# Building a Minibinder Interface, One Replacement at a Time

The target is a DUF7264 domain-containing protein from unclassified *Nocardia*.

Target sequence: MTIGNVPIHDRLILVAGQDLLHEIRLPADSRLEVGTAVKLVIYDRTEATQLATWPASVDTDRVRWTVTSEQTDQITSPGARFRIYVDYPDDTTQCWYAGPVYRYH

Starting minibinder sequence: QSPAEREAEEDMIGDYMDEALARGDPEFIALSRRVVEARGGPEAQRRAAQDLAALVLAQRGEGPPSVVLDMDEEMPIQVVWWAEEAVRRAQ

Predicted structure:
């Protein structure tokens, strides 16, 4: 028996000089409640230090990031980690994704 | 090798690289400069990164794991991060 919701384990890819453009679409029968906030958080490898927070543009059926290369190139801490958090209007927080940041130099 | 086992090896190498970065031994810094300054494009840089990882693993009495030795593996590319930081700290 497993208790709790495990975030999806995946890799965040950053390429030197490349903007990060990403979209998560919800299933057709799902909608994000108005007031939902979504953010991508970058941590150092130990997850003890938050290095950056990149809020998403939130719509009812999707969330989108446009993060400039100037912002993503600032992530220089080796082996950084990321998480995607969702803050619902009822003050519930969920972690959708968690994993390593892979950087191409 | 399963994805979980690969990630565990990458985490182990990350830990060793963090320790080597903190020590800042001259040989580690010198090989890190070779990684940063590698000529011959991405494959040359990956080979230099493999040499750096091999140094770090040898200092712990270990041979390089497969995630470091294979030119198609991602870990040598990620070792470049530690090399860049080592060079930055040495400036």
């Amino acid at each position: 028996m497993t208790i709790g919701n495990v975030p999806i384990h995946d890799r965040l890819i950053l390429v030197a000089g490349q903007d990060l453009l990403h979209e998560i679409r919800l299933p057709a029968d799902s909608r994000l409640e108005v007031g939902t906030a979504v953010k991508l958080v970058i941590y150092d490898r130990t997850e003890a230090t938050q290095l950056a927070t990149w809020p998403a543009s939130v719509d009812t059926d999707r969330v989108r990031w446009t993060v400039t290369s100037e912002q993503t190139d600032q992530i220089t801490s080796p082996g950084a980690r990321f998480r995607i958090y969702v803050d619902y209007p009822d003050d519930t927080t969920q972690c959708w994704y968690a994993g390593p940041v892979y950087r191409y130099h | 090798q399963s994805p979980a086992e690969r990630e565990a090896e990458e985490d182990m190498i990350g830990d060793y690289m963090d320790e080597a970065l903190a020590r800042g031994d001259p040989e580690f810094i010198a090989l890190s400069r070779r990684v940063v300054e590698a000529r011959g494009g991405p494959e040359a840089q990956r080979r230099a990164a493999q040499d750096l990882a091999a140094l770090v693993l040898a200092q712990r009495g270990e041979g390089p794991p497969s995630v470091v030795l294979d030119m198609d593996e991602e870990m040598p590319i990620q070792v470049v991060w530690w090399a860049e930081e080592a060079v930055r700290r040495a400036q």

Nothing here was tested at the bench: the structures and the effects on binding are all a model's predictions.

## D11K, D18E, W81M and E84T

The starting design served as the first current lead. On the binder's helix 1, Asp11 made a hydrogen bond to the target's Arg45 through its backbone, and Asp18 formed a salt bridge with the same arginine. On helix 4, Trp81 packed against a broad patch of the target (Ser77 to Ala80, Val101, Arg103 and His105), while Glu84 hydrogen-bonded to His105 and lay against it. This variant replaced all four.

It was predicted to diminish binding severely, so the lead stayed as it was. The model found no dependable pose, which leaves no new contacts to read. One likely contributor is D11K, which set a positive charge near the positively charged Arg45.

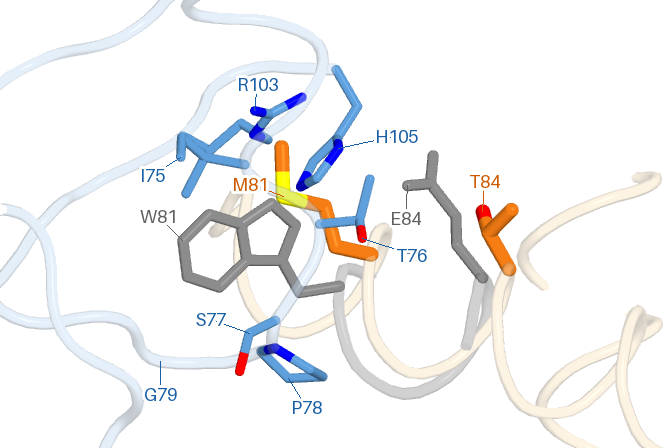
W81M and E84T laid onto the earlier design's pose near the target's Ile75 to Gly79, Arg103 and His105, with old side chains gray, new ones orange and target residues blue. Each close-up shows one of several predicted models, with close polar atoms joined by dashes; only those that persist from model to model count as bonds in the text.

## D18E, Q78V and W81E

Here D18E again altered the partner of the target's Arg45, this time beside two helix 4 replacements. Gln78 had packed against the target's Tyr102, and its side chain had hydrogen-bonded to the backbone of Arg103. Trp81 held its broad patch, centered on Pro78 and Gly79.

The variant scored far below the current lead, which was kept. Again the predicted complex was too uncertain to interpret. W81E probably hurt, since a small charged side chain cannot replace the packing of a large aromatic one.

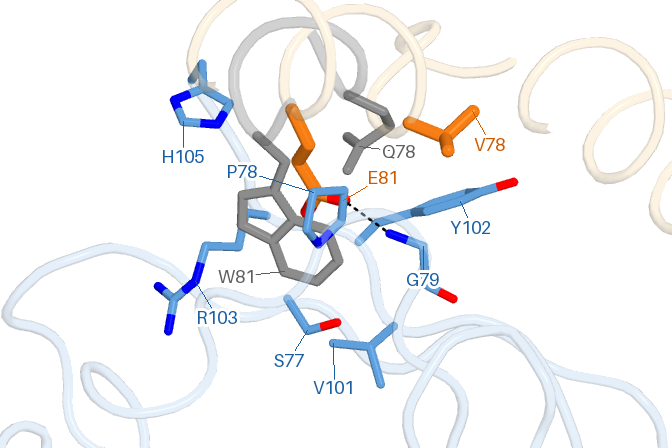
W81E and Q78V beside the target's Ser77, Pro78, Gly79, Val101, Tyr102, Arg103 and His105.

## D18Y, I77E and W81V

Tyrosine took the place of Asp18, the salt-bridge partner of the target's Arg45. On helix 4, glutamate replaced Ile77, which had packed against the target's Tyr104, and valine replaced Trp81.

Predicted binding dropped sharply, and the lead did not change. No trustworthy placement emerged for the three new side chains. D18Y removed a negative charge that had faced Arg45, a plausible part of the loss, though the three effects cannot be separated.

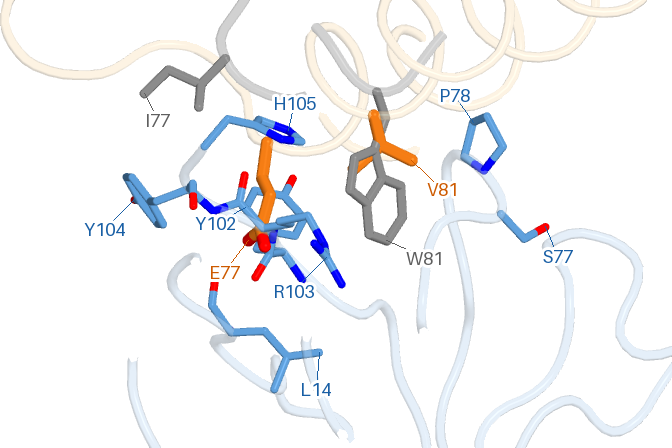
W81V and I77E laid onto the earlier design's pose, with the target's Leu14, Ser77, Pro78, Tyr102, Arg103, Tyr104 and His105.

## E10R, I77V and E85R

Glu10, on helix 1, had hydrogen-bonded to the target's Tyr102. Ile77 had packed against Tyr104, and Glu85, farther along helix 4, had rested on Pro78. The variant reversed the charge at positions 10 and 85 and trimmed Ile77 to valine.

It fell well short of the current lead in the prediction, and the lead was retained. The model could not settle how this version would bind. I77V was a mild change and the two arginines were drastic ones, but the earlier contacts do not explain so large a drop.

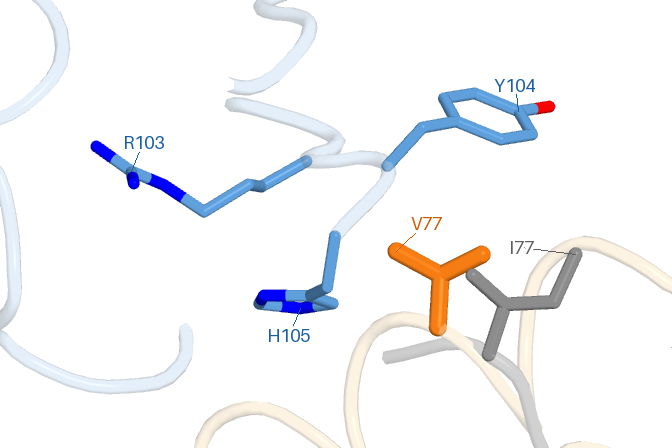
I77V laid onto the earlier design's pose, near the target's Arg103, Tyr104 and His105.

## D18W, E74Y, W81F and W82H

Asp18 and Trp81 changed again, now to tryptophan and phenylalanine. Glu74, on helix 4, had hydrogen-bonded to the target's Tyr104 and packed against Tyr102 and Tyr104; it became tyrosine. Trp82, which had packed against Arg45, Pro78 and Gly79, became histidine.

A large loss of binding was predicted, leaving the lead in place. The pose was again unreliable. Phenylalanine is aromatic like tryptophan but smaller, so W81F may have left part of the Trp81 patch uncovered.

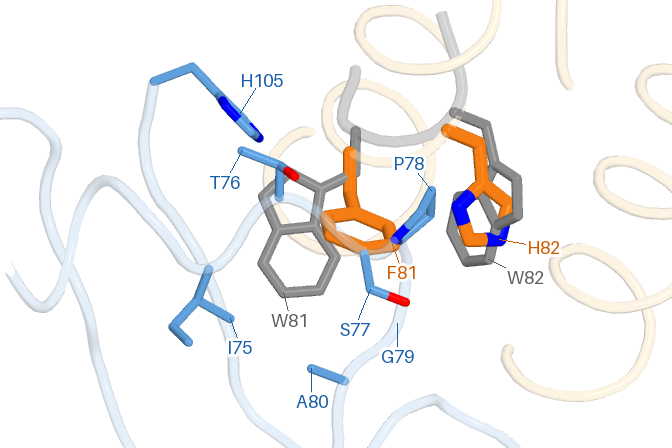
W81F and W82H laid onto the earlier design's pose, against the target's Ile75 to Ala80 and His105.

## R6Q, E7V and W82E

Arg6, on helix 1, had no steady contact with the target. Its neighbor Glu7 formed a salt bridge with the target's Arg81 and also hydrogen-bonded to and packed against His9. The third replacement put glutamate at Trp82.

The model placed this variant far below the current lead, which carried on unchanged, and it offered no clear picture of the new interface. E7V took away the negative charge that had paired with Arg81, which may account for some of the loss.

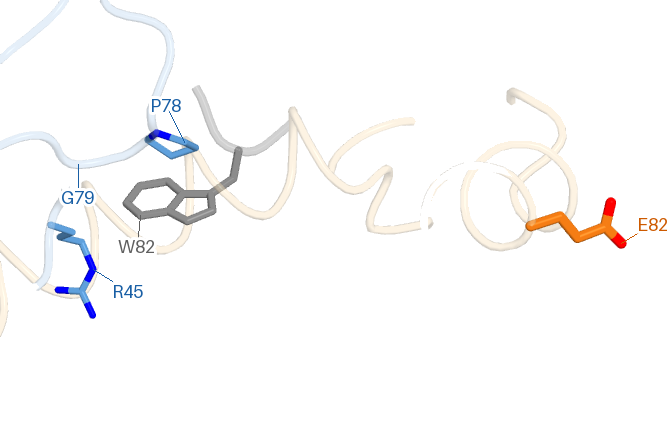
W82E laid onto the earlier design's pose, beside the target's Arg45, Pro78 and Gly79.

## Q78R, W81R and E84Q

All three replacements lay on helix 4. Gln78 had bonded to the backbone of the target's Arg103, Trp81 had covered its wide patch, and Glu84 had engaged His105. Two became arginine, and Glu84 became the uncharged glutamine.

Binding was predicted to suffer heavily, and the lead stood. No new contact could be assigned with confidence. The two added positive charges probably sat poorly in a region that already contained the target's Arg103.

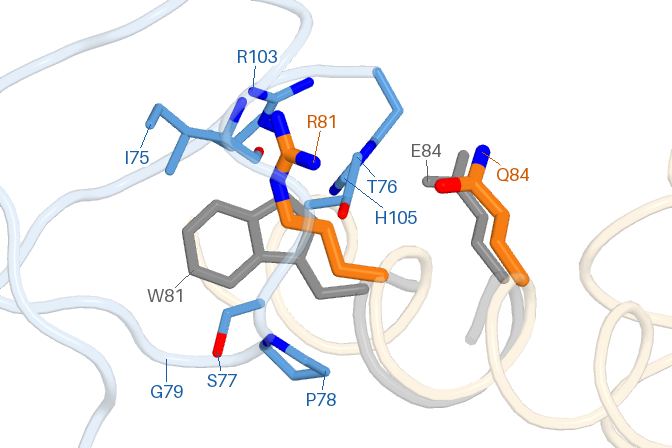
W81R and E84Q laid onto the earlier design's pose, with the target's Ile75 to Gly79, Arg103 and His105.

## E7Y, E10F and E84S

This variant replaced three glutamates: Glu7, paired with the target's Arg81 and His9; Glu10, bonded to Tyr102; and Glu84, bonded to His105.

It was predicted to diminish binding, though less drastically than the variants before it, and the lead was kept. This time the pose was readable. Tyr7 packed against the target's His9, Arg81 and Pro100, but Phe10 found no steady partner and Ser84 kept only packing against His105. Asp11 gained a salt bridge with Arg81 and Glu74 one with Arg11, while Glu74 lost its bond to Tyr104. The new contacts apparently did not make up for the polar ones given up.

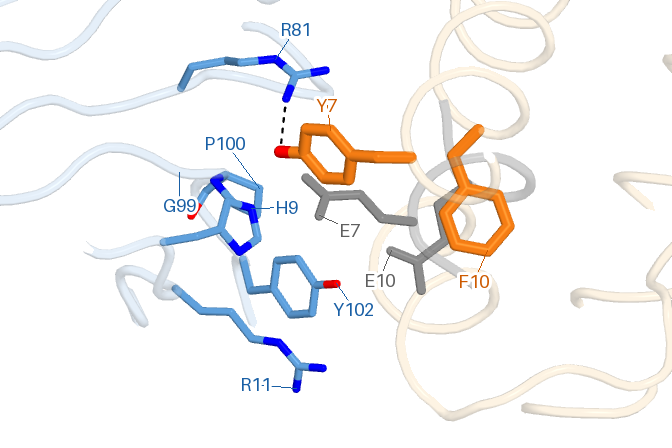
E7Y and E10F near the target's His9, Arg11, Arg81, Gly99, Pro100 and Tyr102.

## D11N, G14Y and W82Y

Asp11 still made its backbone hydrogen bond to the target's Arg45, and Gly14, one helical turn along, only grazed that arginine. Trp82 packed against Arg45, Pro78 and Gly79. The replacements were asparagine, tyrosine and tyrosine.

The variant was predicted to boost binding and became the current lead, carrying all three replacements forward. Tyr14 packed against Arg45, Tyr82 packed against Pro78 and bonded to its backbone, and Asn11 kept only slight contact. Leu21 now reached Pro78, Glu74 reached Pro100 and Ile77 reached Tyr102, while Glu7, Glu10 and Glu74 each lost a hydrogen bond. G14Y likely helped by supplying an aromatic side chain where glycine had none, but its share cannot be isolated.

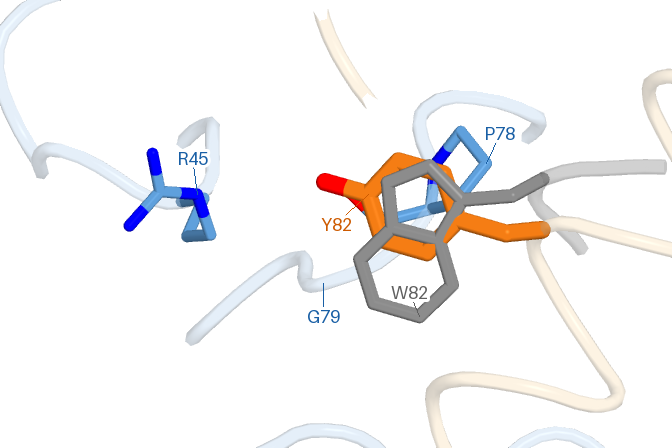
W82Y beside the target's Arg45, Pro78 and Gly79.

## D18E, E74N and E84D

In the new lead, Asp18 kept its salt bridge with the target's Arg45, Glu74 packed against Pro100 and Tyr102, and Glu84 packed against His105. Two replacements preserved the negative charge while changing side-chain length; E74N removed it.

The prediction was much poorer than for the current lead, so none of the three was adopted. The pose could not be trusted, and the old contacts do not explain why such modest changes cost so much.

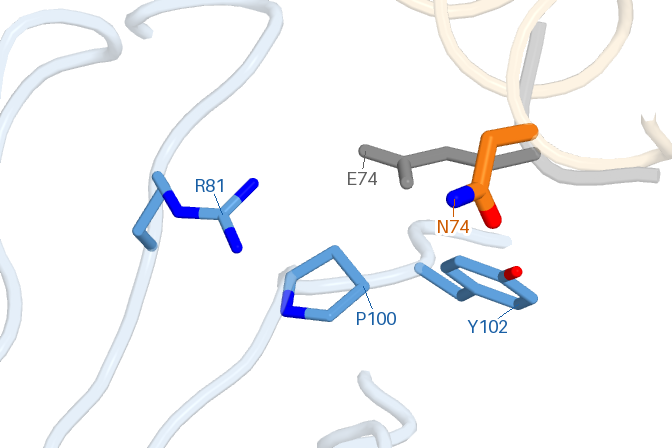
E74N laid onto the earlier design's pose, near the target's Arg81, Pro100 and Tyr102.

## I77P, W81S and E85Y

Ile77 packed against the target's Tyr102, Trp81 spanned Ile75 to Pro78, Ala80, Val101 and Arg103, and Glu85 touched Pro78. Proline, serine and tyrosine replaced them.

Predicted binding collapsed relative to the current lead, which remained in force. The model gave no firm binding arrangement. Proline is poorly suited to the middle of a helix, so I77P may have disturbed helix 4 itself as well as its contacts.

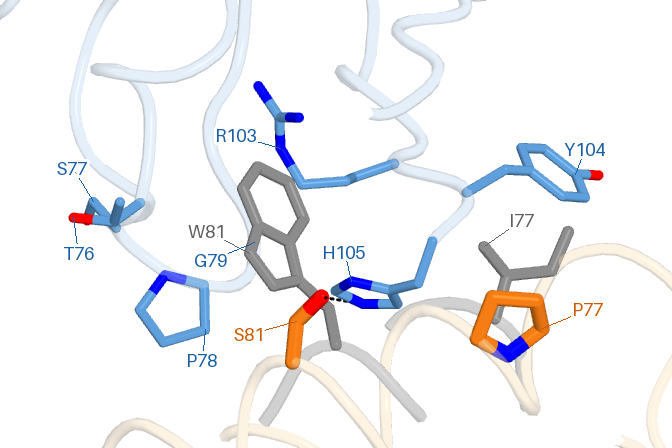
W81S and I77P with the target's Thr76 to Gly79, Arg103, Tyr104 and His105.

## Y14L, E74Q, Q78A and Y82F

Tyr14 packed against the target's Arg45, and Glu74 against Pro100 and Tyr102. The side chain of Gln78 hydrogen-bonded to the backbone of Gly79 and Val101, and Tyr82 bonded to and packed against Pro78. This variant changed all four.

It scored far below the lead, which was left untouched, and its contacts could not be resolved. Y14L removed the aromatic ring facing Arg45, one plausible cause among several.

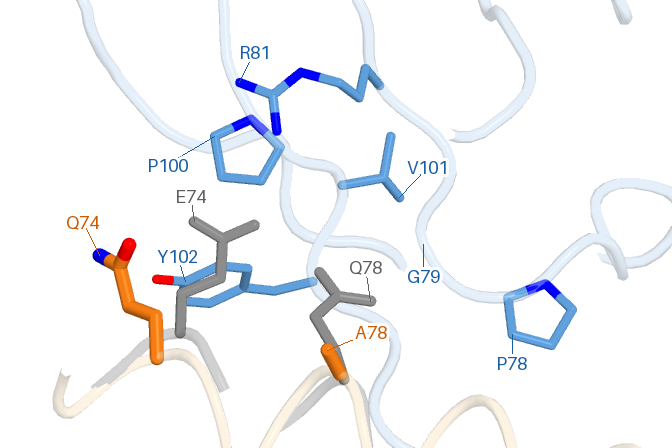
E74Q and Q78A laid onto the earlier design's pose, near the target's Pro78, Gly79, Arg81, Pro100, Val101 and Tyr102.

## D15E, D18V, Q78R and E84Y

Asp15 and Asp18, neighbors on helix 1, both formed salt bridges with the target's Arg45. Gln78 held the backbone of Gly79 and Val101, and Glu84 packed against His105.

A steep fall in binding was predicted, and the lead persisted. No reliable pose was available. D18V deleted one of the two negative charges facing Arg45, which fits a loss, although the other replacements may have contributed.

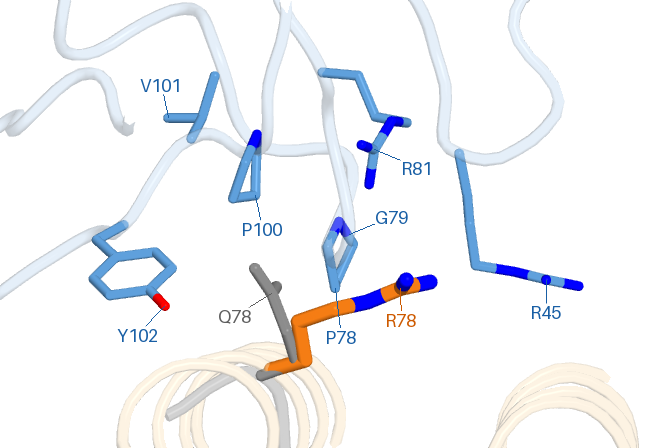
Q78R laid onto the earlier design's pose, with the target's Arg45, Pro78, Gly79, Arg81, Pro100, Val101 and Tyr102.

## G41D, M75F, P76K and Q78T

Gly41, in a loop, and Met75 and Pro76, on helix 4, had no steady contact with the target. Gln78 was the exception, bonded to the backbone of Gly79 and Val101.

This variant scored above the current lead and replaced it, so all four changes were carried forward. Asp41, Phe75 and Lys76 still had no steady target contact, and Thr78 only brushed Gly79 and Tyr102. The gains lay elsewhere: Glu74 formed a salt bridge with Arg11, Ile77 also packed against Tyr104, and Trp81 bonded to the backbone of Thr76. Glu74 left Pro100, and Tyr82 lost its bond to the Pro78 backbone. The opposite charges of Glu74 and Arg11 may have helped, but the contacts do not show which replacement brought them together.

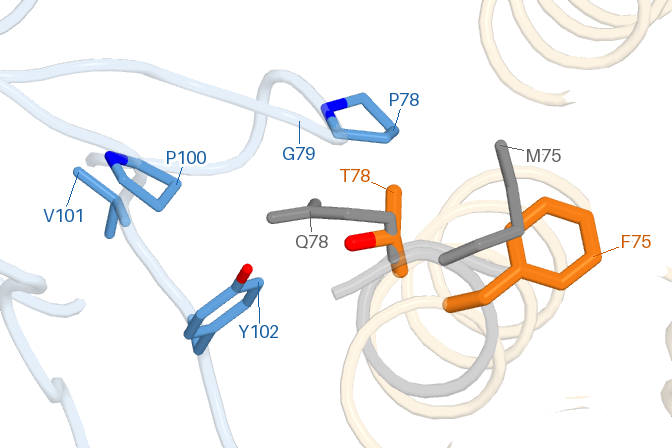
Q78T and M75F beside the target's Pro78, Gly79, Pro100, Val101 and Tyr102.

## L21I, E74D, E85T and R88I

Leu21, on helix 1, and Glu85 both packed against the target's Pro78. Glu74 held Arg11 and Tyr102, and Arg88, near the end of helix 4, made slight contact with Thr76.

The model predicted much weaker binding than for the current lead, which was retained. It gave no secure pose. Aspartate carries the same charge as glutamate on a shorter side chain, so E74D may have weakened the pairing with Arg11.

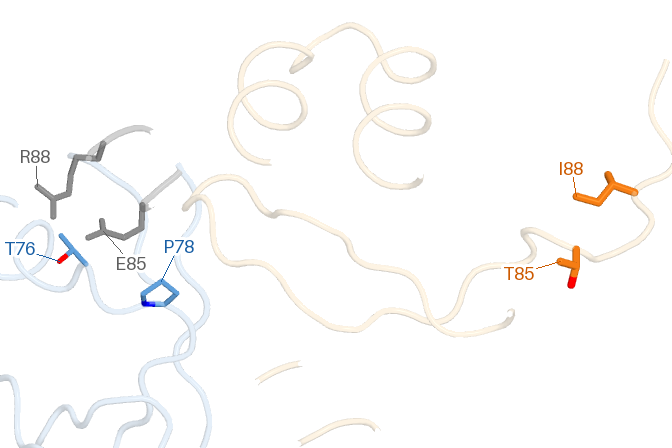
R88I and E85T laid onto the earlier design's pose, near the target's Thr76 and Pro78.

## L21E, Y82R and E84D

Leu21 packed against the target's Pro78, Tyr82 packed there too while hydrogen-bonding to Arg45, and Glu84 lay against His105. Glutamate, arginine and aspartate replaced them.

Far lower binding was predicted, and the lead was unchanged. The arrangement of the new side chains remained uncertain. Y82R brought a positive charge toward Arg45, where repulsion is a reasonable suspicion.

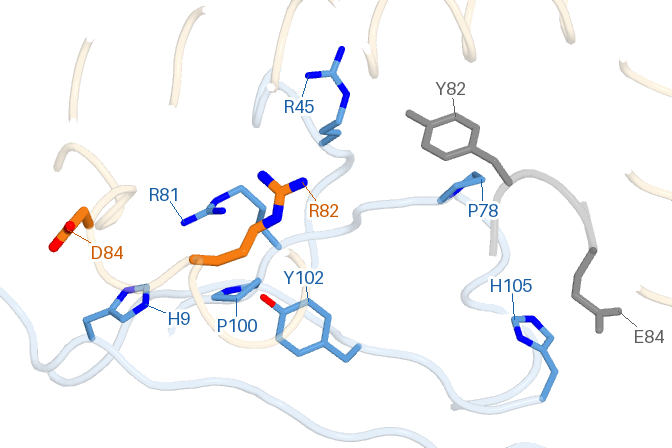
Y82R and E84D laid onto the earlier design's pose, with the target's His9, Arg45, Pro78, Arg81, Pro100, Tyr102 and His105.

## E74I, I77M, W81T and Y82F

Glu74 paired with the target's Arg11, Ile77 packed against Tyr102 and Tyr104, Trp81 covered its patch from Ile75 to His105, and Tyr82 bonded to Arg45. All four were replaced together.

The variant was predicted to bind far less well than the current lead, which stood. No confident contacts replaced the old ones. E74I gave up the charge that had paired with Arg11, probably one loss among several.

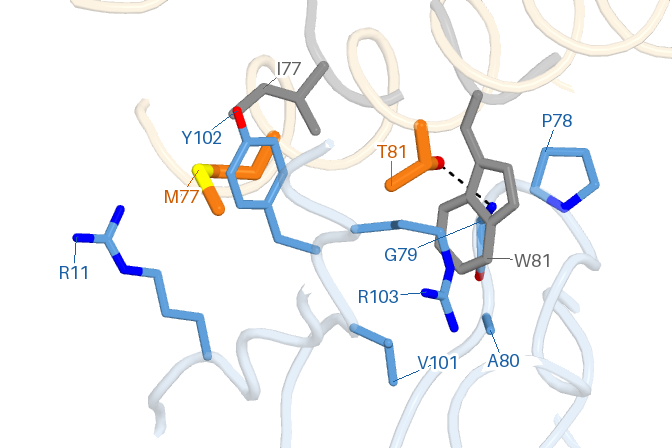
W81T and I77M near the target's Arg11, Pro78, Gly79, Ala80, Val101, Tyr102 and Arg103.

## The Final Design

The best design overall was the variant that introduced G41D, M75F, P76K and Q78T on top of D11N, G14Y and W82Y. It was predicted to bind far better than the starting design, with a confidently modelled interface.

Final minibinder sequence: QSPAEREAEENMIYDYMDEALARGDPEFIALSRRVVEARGDPEAQRRAAQDLAALVLAQRGEGPPSVVLDMDEEFKITVVWYAEEAVRRAQ

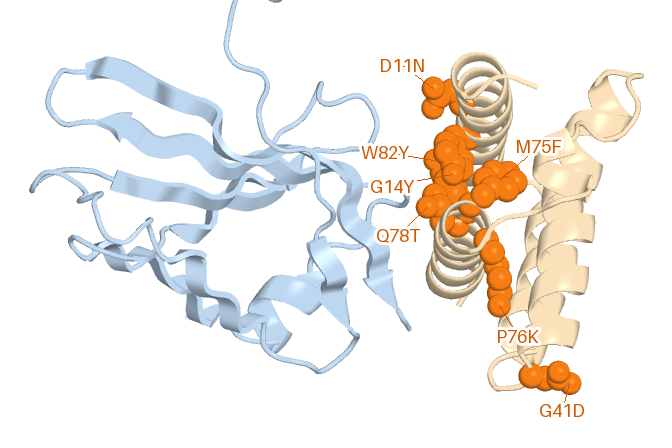
The whole final complex, with the target pale blue, the binder pale orange and the side chains that differ from the start shown as orange spheres.

## What This Target Wants from a Binder

The predictions favor a large aromatic anchor at binder position 81, lying across the target's loop from Ile75 to Ala80 and reaching Val101, Arg103 and His105. Every replacement tried for Trp81 was smaller, and every variant carrying one fell sharply, though always alongside other changes.

Around the target's Arg45, they favor negative charge at positions 15 and 18 with tyrosine at 14 and 82. Aspartate appears preferable to glutamate at 15 and 18, but neither swap was tested alone. Tyrosine at 82 belonged to a successful variant, while histidine, glutamate, phenylalanine and arginine there all accompanied large losses.

Elsewhere on helix 4, glutamate at 74 suits the target's Arg11, isoleucine at 77 suits Tyr102 and Tyr104, and glutamate at 84 suits His105. Leu21 and Glu85 add packing against Pro78. No variant that altered any of these five improved on its lead. Position 78 accepted threonine, but valine, alanine and arginine there came with steep drops.

The clearest thing to avoid is new positive charge at the contact positions: variants with lysine at 11 or arginine at 10, 78, 81, 82 or 85 all fell far behind. Lysine at 76, away from the target, was tolerated. Because replacements were always made in groups, these are preferences to test one at a time, not settled rules.